# A minibinder against a DUF192 domain

Target, a DUF192 domain-containing protein from Eubacteriales: MDTADGGEYMILVNKSTGSVIADQVEVAESFARRLRGLMGRGSFPEGSALVLEPCRQVHTFFMRFPIDVIFVNGRGAVLHVMTDVPPRRISPYVRGAQKVVELPAGTLIATDLGKDHILQLIEREG

Starting design, an 87-residue minibinder: NKRFRRNVKKFKKLLKKRKNKEIKKEARKIFRKIIKVVEKVKKGADKEEILEDIEEVLEDLLEFDDADLGEILFNVLLAYLVDYLNQ

Here is the predicted structure of the unmutated complex.
């Protein structure tokens, strides 16, 4: 079973503000991993993120908790945000998106995310 | 639905190029399940029944051994159902 490609201590930052959005980041690139996403997990703790790439549309089937979702283009610019997405839903298809970031529900309320902010995955040295 | 029709055409074209009979057989089975879901939506079937059928398709796709055909089938499913599930 393929695991997330970002097992190298990746963190997700809002480059526009300097804030850290998540520090336990997984990346899903294969179709199977992107389709599976967070299905079947019992929890998705604060500080976690799953980045699906390439991706323009997501689902929450077999989810056991709600999530926050960010759609970004190839530069990491925020195109669309969805908060508190319940299980058994399909997102809109977001034209121009290249990555989708899935976060624990409530993360975006606690963050300084704004339209067109640039998000970046960086490697933590430490 | 334009994206639905486009993805169905892509599916049929790619399916013709595959030589593995087991892959083709399973792909056709998944496609028929997707079409059945679409028909149930059109007929106003029970929403829980539709949701369960969607989940069955997703389980089949997770076990399907052709990523390109699998992704096209997934896109066929999503293109039709997004408005239904979010309304």
């Amino acid at each position: 079973m393929d695991t997330a490609d970002g097992g190298e201590y990746m963190i997700l930052v809002n480059k526009s503000t300097g804030s850290v959005i998540a520090d336990q980041v997984e990346v899903a690139e294969s179709f199977a991993r992107r389709l599976r996403g967070l299905m079947g997990r019992g929890s998705f703790p604060e500080g976690s993120a799953l980045v699906l790439e390439p991706c323009r549309q997501v689902h929450t089937f077999f989810m056991r908790f709600p999530i926050d979702v960010i759609f970004v283009n190839g530069r990491g610019a925020v195109l669309h945000v969805m908060t508190d997405v319940p299980p058994r839903r399909i997102s809109p298809y977001v034209r121009g998106a290249q990555k989708v970031v899935e976060l624990p529900a409530g993360t975006l309320i606690a963050t300084d995310l704004g339209k067109d902010h640039i998000l970046q995955l960086i490697e933590r040295e430490g | 639905n334009k994206r639905f029709r486009r993805n169905v055409k892509k599916f049929k074209k790619l399916l013709k190029k595959r030589k593995n009979k087991e892959i083709k057989k399973e792909a056709r089975k998944i496609f028929r399940k997707i079409i059945k879901v679409v028909e149930k939506v059109k007929k106003g079937a029970d929403k829980e029944e539709i949701l369960e059928d969607i989940e069955e398709v997703l389980e089949d796709l997770l076990e399907f051994d052709d990523a390109d055909l699998g992704e096209i089938l997934f896109n066929v499913l999503l293109a039709y159902l997004v408005d239904y599930l979010n309304q």

The site spans a helical patch on the target (F31, R34, L35, R36) and loops carrying M39, Q57, H59, F61, F62, R88 and I90 through Y93. The binder meets it mainly with helices 3 and 4. All structures and binding effects here are computed rather than measured, and they may be mistaken.

## Around target F61 and R88

Assessed E55D; the binder is predicted to fall far below the working design, at this point the starting sequence. Binder E55, on helix 3, lies against target F61 and F62 and forms a salt bridge with R88. Aspartate keeps the charge but retains only F62, so reach appears to matter.

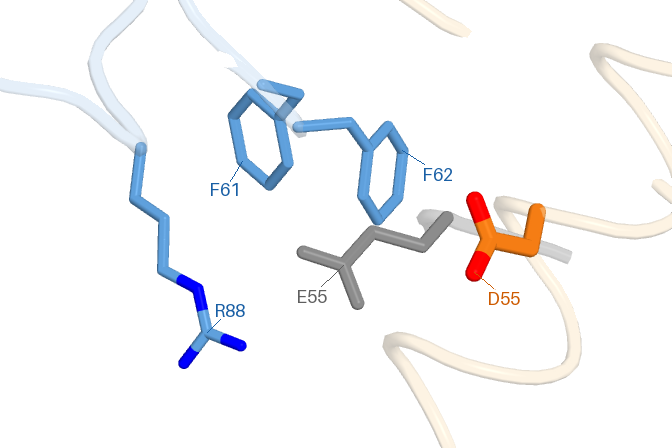
Binder E55D beside target F61, F62 and R88, with the old side chain gray, the new one orange and target residues blue. Throughout, dashed lines are the polar contacts of just the one model drawn; some don't hold up in repeat predictions, and the text doesn't count them.

In silico, L58F should lower affinity. On helix 3, the leucine rests on target F61, while phenylalanine also reaches L35, H59 and F62. The added contacts do not explain the decline, though the ring may fit awkwardly.

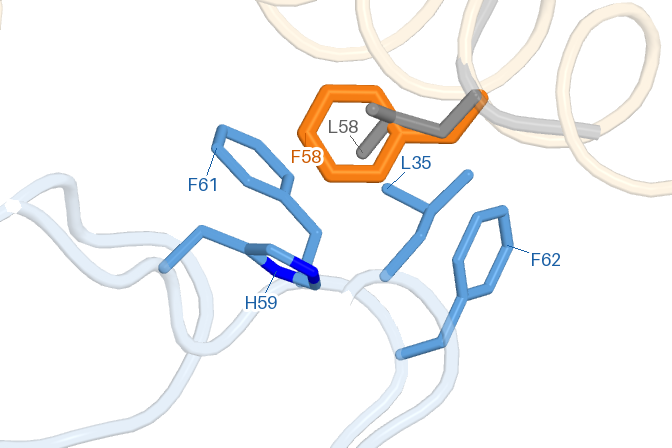
Binder L58F with target L35, H59, F61 and F62.

Versus the working design, L58Y+G70D+F74Y is probably a much weaker binder. Y58 adds target H59 to its F61 contact. On helix 4, D70 presses against F31, which glycine only grazed, and Y74 keeps F31 and L35 but loses H59. A ring at 58 is again suspect, but no substitution is isolated.

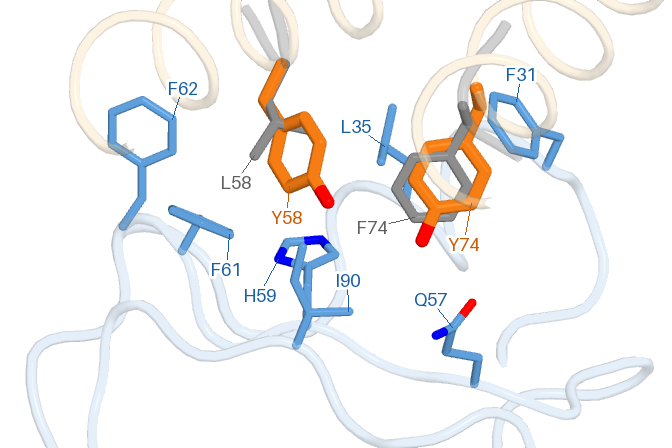
Binder L58Y and F74Y near target F31, L35, H59 and F61.

Assessed E48D+E55V+L85I; the binder is expected to underperform the working design by a wide margin. On helix 3, positions 48 and 55 both give up salt bridges to target R88, and V55 also loses F61. On helix 4, I85 leaves F61 and only skims I90. The losses at 55 echo E55D and may account for much of the drop.

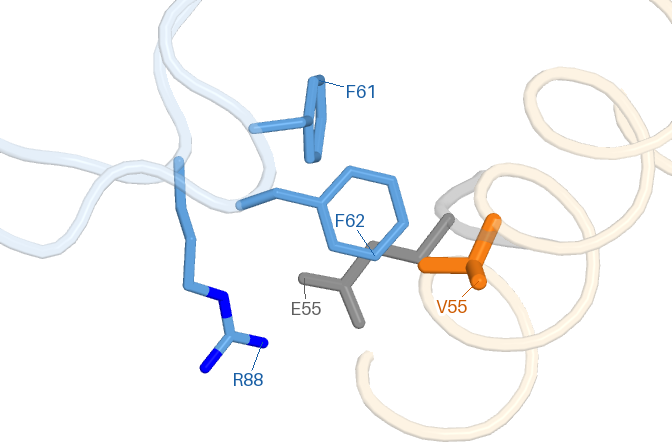
Binder E55V with target F61, F62 and R88.

In silico, I54Y+V82S+N86Y should reduce affinity. Y54, on helix 3, keeps target F61 and adds I90. On helix 4, S82 exchanges packing on I90 for a faint touch on Q57, while Y86 shifts from the edge of I90 onto S91 and P92. The cost cannot be assigned to any one change.

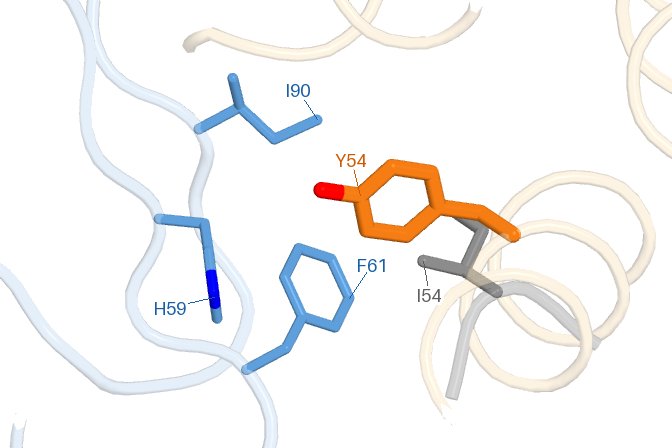
Binder I54Y with target H59, F61 and I90.

## Target F62, the helical patch and their neighbors

Versus the working design, E59L is probably the stronger binder. Both side chains at this helix 3 position lie against target F62, but leucine plausibly suits the ring better, offering a nonpolar surface with no charge to desolvate. E59L enters the working design.

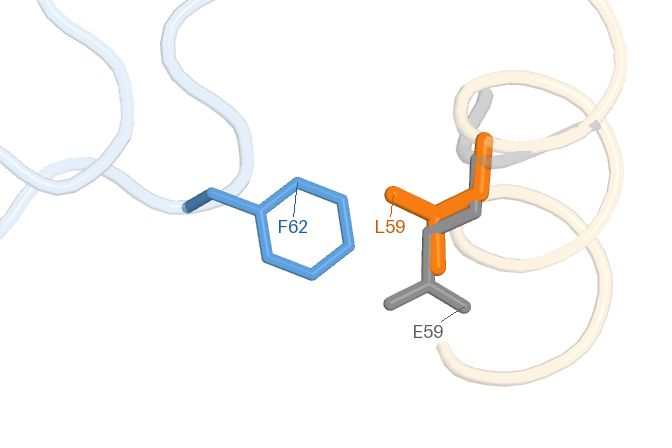
Binder E59L beside target F62.

Assessed E48Y+L62Q+N86I; the modelled binder does far worse than the working design. Binder L62, on helix 3, nestles against target L35, R36 and M39, which polar glutamine only brushes. Y48 loses the R88 salt bridge, and I86 cannot make the hydrogen bond that N86 now forms with the I90 backbone. Binder L85 also slips off F61. Several losses could be contributing.

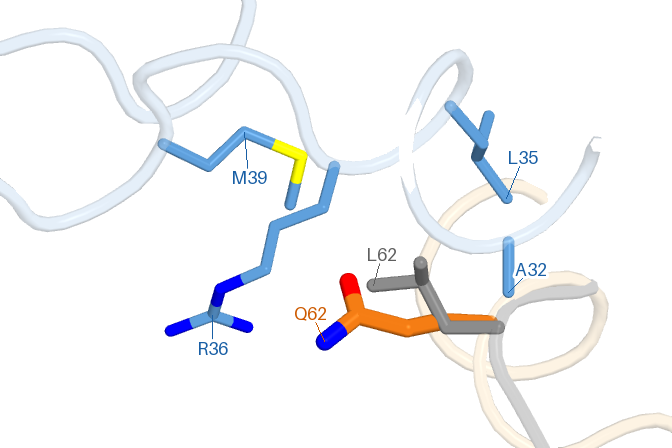
Binder L62Q with target L35, R36 and M39.

In silico, L58F should also lower affinity alongside L59. This time the ring touches target H59 and F61, where leucine touches F61. The repeated result suggests that aromatic bulk fits poorly here.

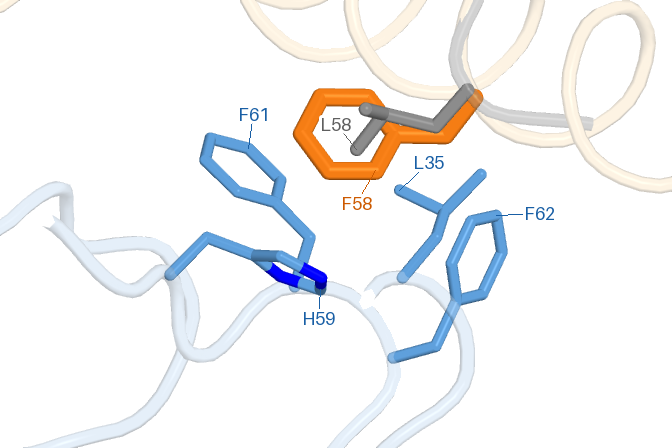
Binder L58F near target L35, H59, F61 and F62.

Versus the working design, E71F is probably the weaker binder. Binder E71, on helix 4, both leans on target F31 and pairs with R34. Phenylalanine preserves only the packing, so the lost salt bridge is the likely cost.

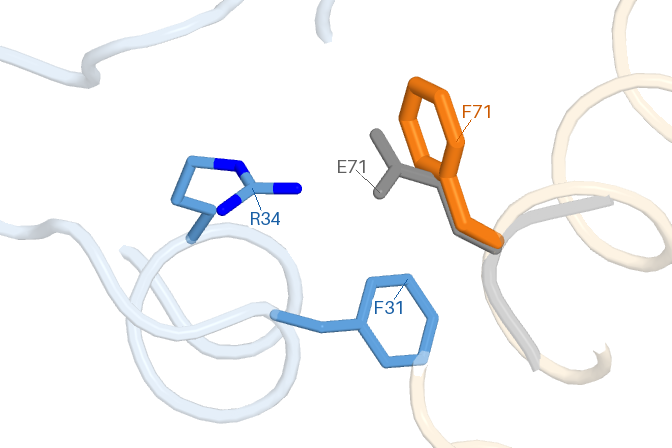
Binder E71F with target F31 and R34.

Assessed F74Y alone; the binder is predicted to outperform the working design. Unlike in the earlier triple variant, tyrosine keeps the phenylalanine's contacts with target F31, L35 and H59. Its hydroxyl may suit the polar histidine, although no new hydrogen bond appears to account for the gain. F74Y is carried forward.

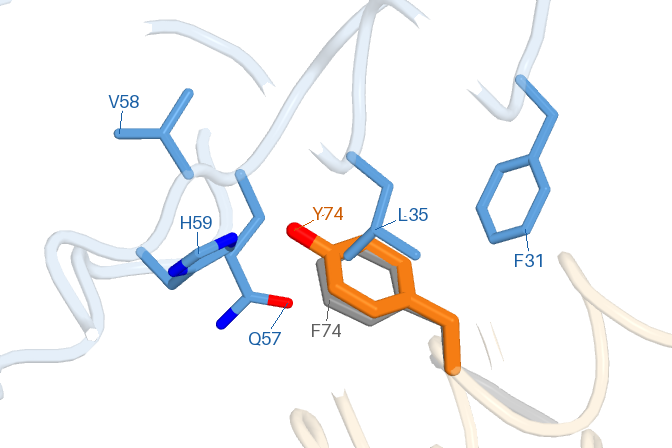
Binder F74Y with target F31, L35, Q57 and H59.

## Helix 2 and the target's loops

In silico, I35M should leave affinity about unchanged. This binder position lies on helix 2, and neither side chain makes lasting contact with the target. The working design keeps isoleucine.

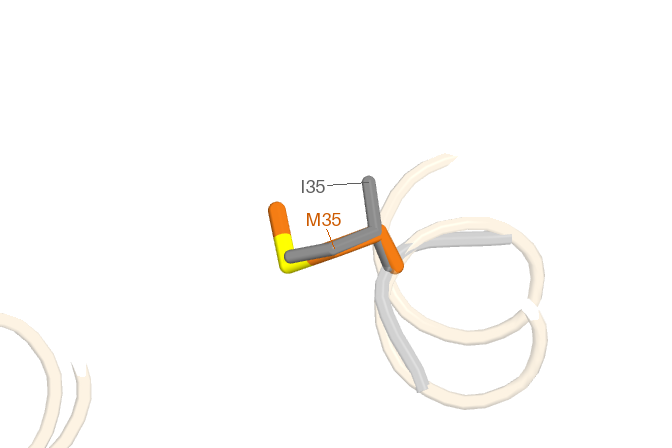
Binder I35M, with no target residue close enough to draw.

Versus the working design, L58N is probably a far weaker binder. Asparagine abandons target F61 and only grazes L35 and M39. Binder L51 also loses F61 and R88, and binder R3 loses a hydrogen bond to Q57, although Y74 gains one to H59. With the aromatic variants, this suggests that position 58 needs a medium-sized aliphatic side chain.

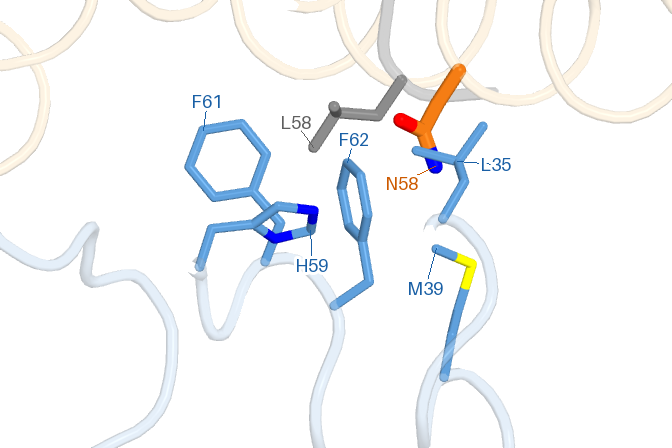
Binder L58N with target L35, M39, H59, F61 and F62.

Assessed V82G; the binder is expected to perform much like the working design. Valine sits against target I90, whereas glycine only skims I90 and Q57, so that packing seems dispensable. V82 stays for now.

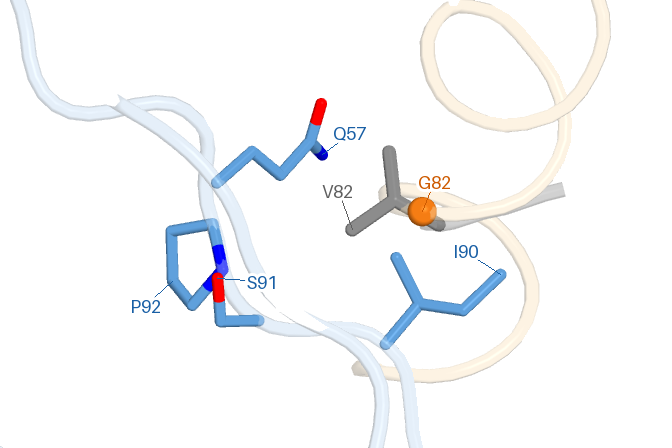
Binder V82G near target Q57, I90, S91 and P92.

In silico, L51D+L59F+L78K should lower affinity sharply. D51, on helix 3, still meets target F61 and R88 but puts a charge against the ring. F59 loses F62, and K78, on helix 4, keeps Q57 but loses I90. Binder K47 also comes near the like-charged target R89. Poorer nonpolar packing is a plausible cause, though the effects cannot be separated.

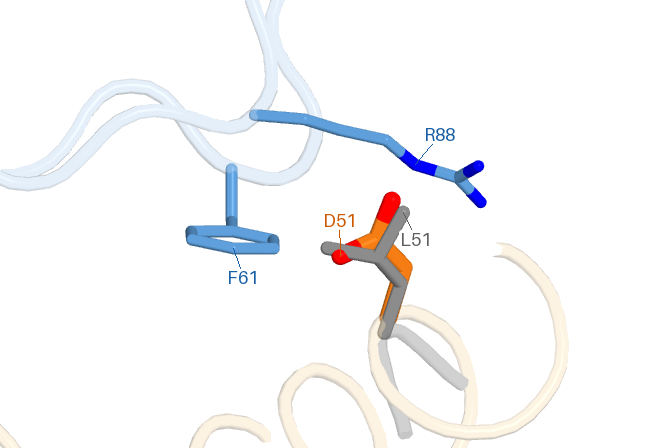
Binder L51D with target F61 and R88.

## The rim of the site

Versus the working design, E48D is probably an equally good binder. The shorter acid no longer reaches target R88, yet little changes, perhaps because binder E55 can still pair with that arginine. This points to E55V or L85I as the trouble in the earlier triple variant. E48 is retained.

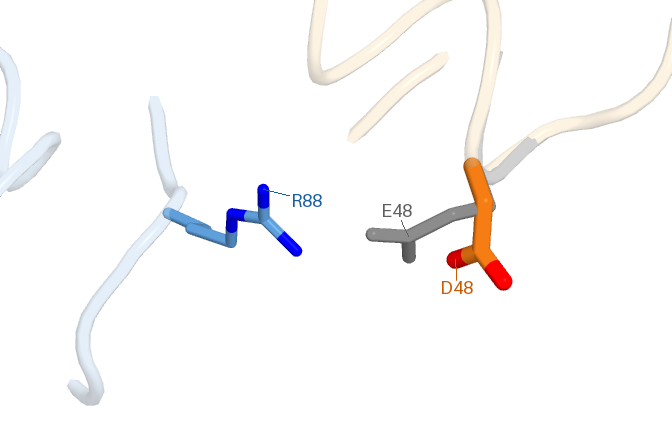
Binder E48D beside target R88.

Assessed R3Y; the binder is predicted to underperform the working design. On helix 1, the arginine lies against target Y93 and hydrogen-bonds to Q57. Tyrosine keeps only Y93, so the long polar side chain seems useful.

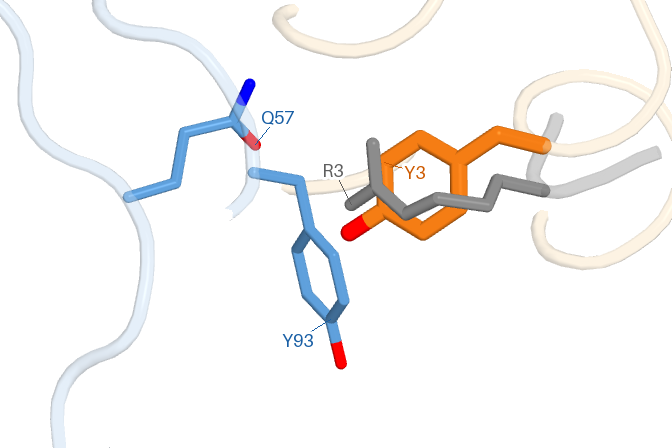
Binder R3Y with target Q57 and Y93.

In silico, V37A+L81M+V82G should raise affinity. Position 37, on helix 2, stays clear of the target. On helix 4, M81 only brushes target I90, as leucine did, and G82 gives up packing there. Binder L58 gains H59, while R3 loses its bond to Q57 and L85 loses F61. These contacts do not explain the gain. Since V82G alone is neutral, the other substitutions or the combination are probably responsible. All three join the working design.

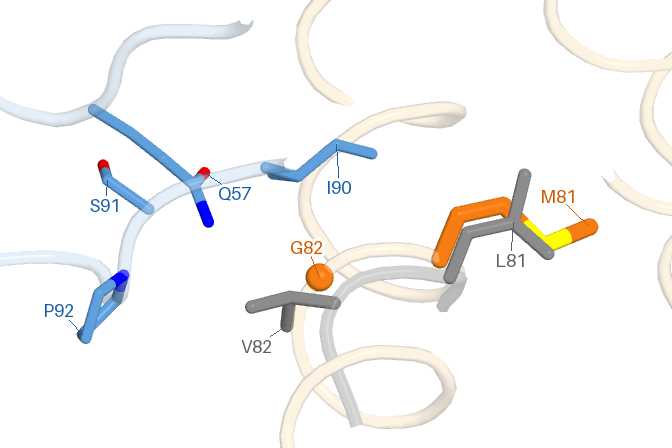
Binder V82G and L81M near target Q57, I90, S91 and P92.

Versus the working design, L62Y is probably about as good a binder. Tyrosine stays against target R36 and adds a hydrogen bond to it, but lets go of L35 and M39. The gain and losses may cancel, and leucine remains.

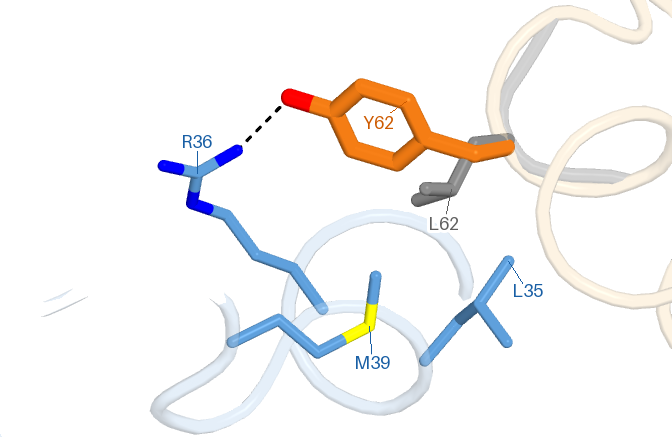
Binder L62Y with target L35, R36 and M39.

## The whole interface

The best design carries V37A+E59L+F74Y+L81M+V82G. It is predicted to bind far better than the starting design, and its modelled interface is confident.

Final sequence: NKRFRRNVKKFKKLLKKRKNKEIKKEARKIFRKIIKAVEKVKKGADKEEILEDIEEVLLDLLEFDDADLGEILYNVLLAYMGDYLNQ

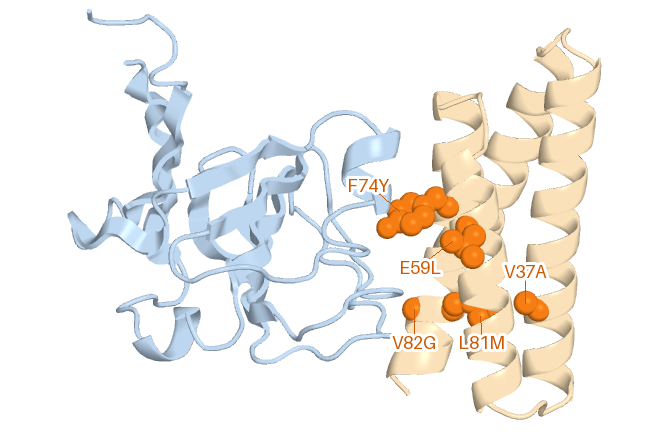
The final complex, with the target pale blue, the binder pale orange and side chains that differ from the start as orange spheres.

The predictions favor a nonpolar center shaped to target F61 and F62. Binder L51, I54, E55 and L58 surround F61, and L59 covers F62. Position 58 is the most clearly selective, with leucine preferred over both aromatic rings and asparagine. Position 62 accepts leucine against target L35, R36 and M39, or tyrosine bonded to R36, and position 74 prefers tyrosine against F31, L35 and H59. Binder L78 and L85 cover target I90 while N86 bonds to its backbone, though these are changed only in combinations.

Around that center, the predictions favor glutamate at 55 for target R88, glutamate at 71 for R34, and arginine at 3 beside Y93. Positions 48 and 82 tolerate shorter side chains. The changes to avoid are shortening E55, trading the charges at 3 or 71 for rings, and adding bulk at 58 simply to touch more of the target.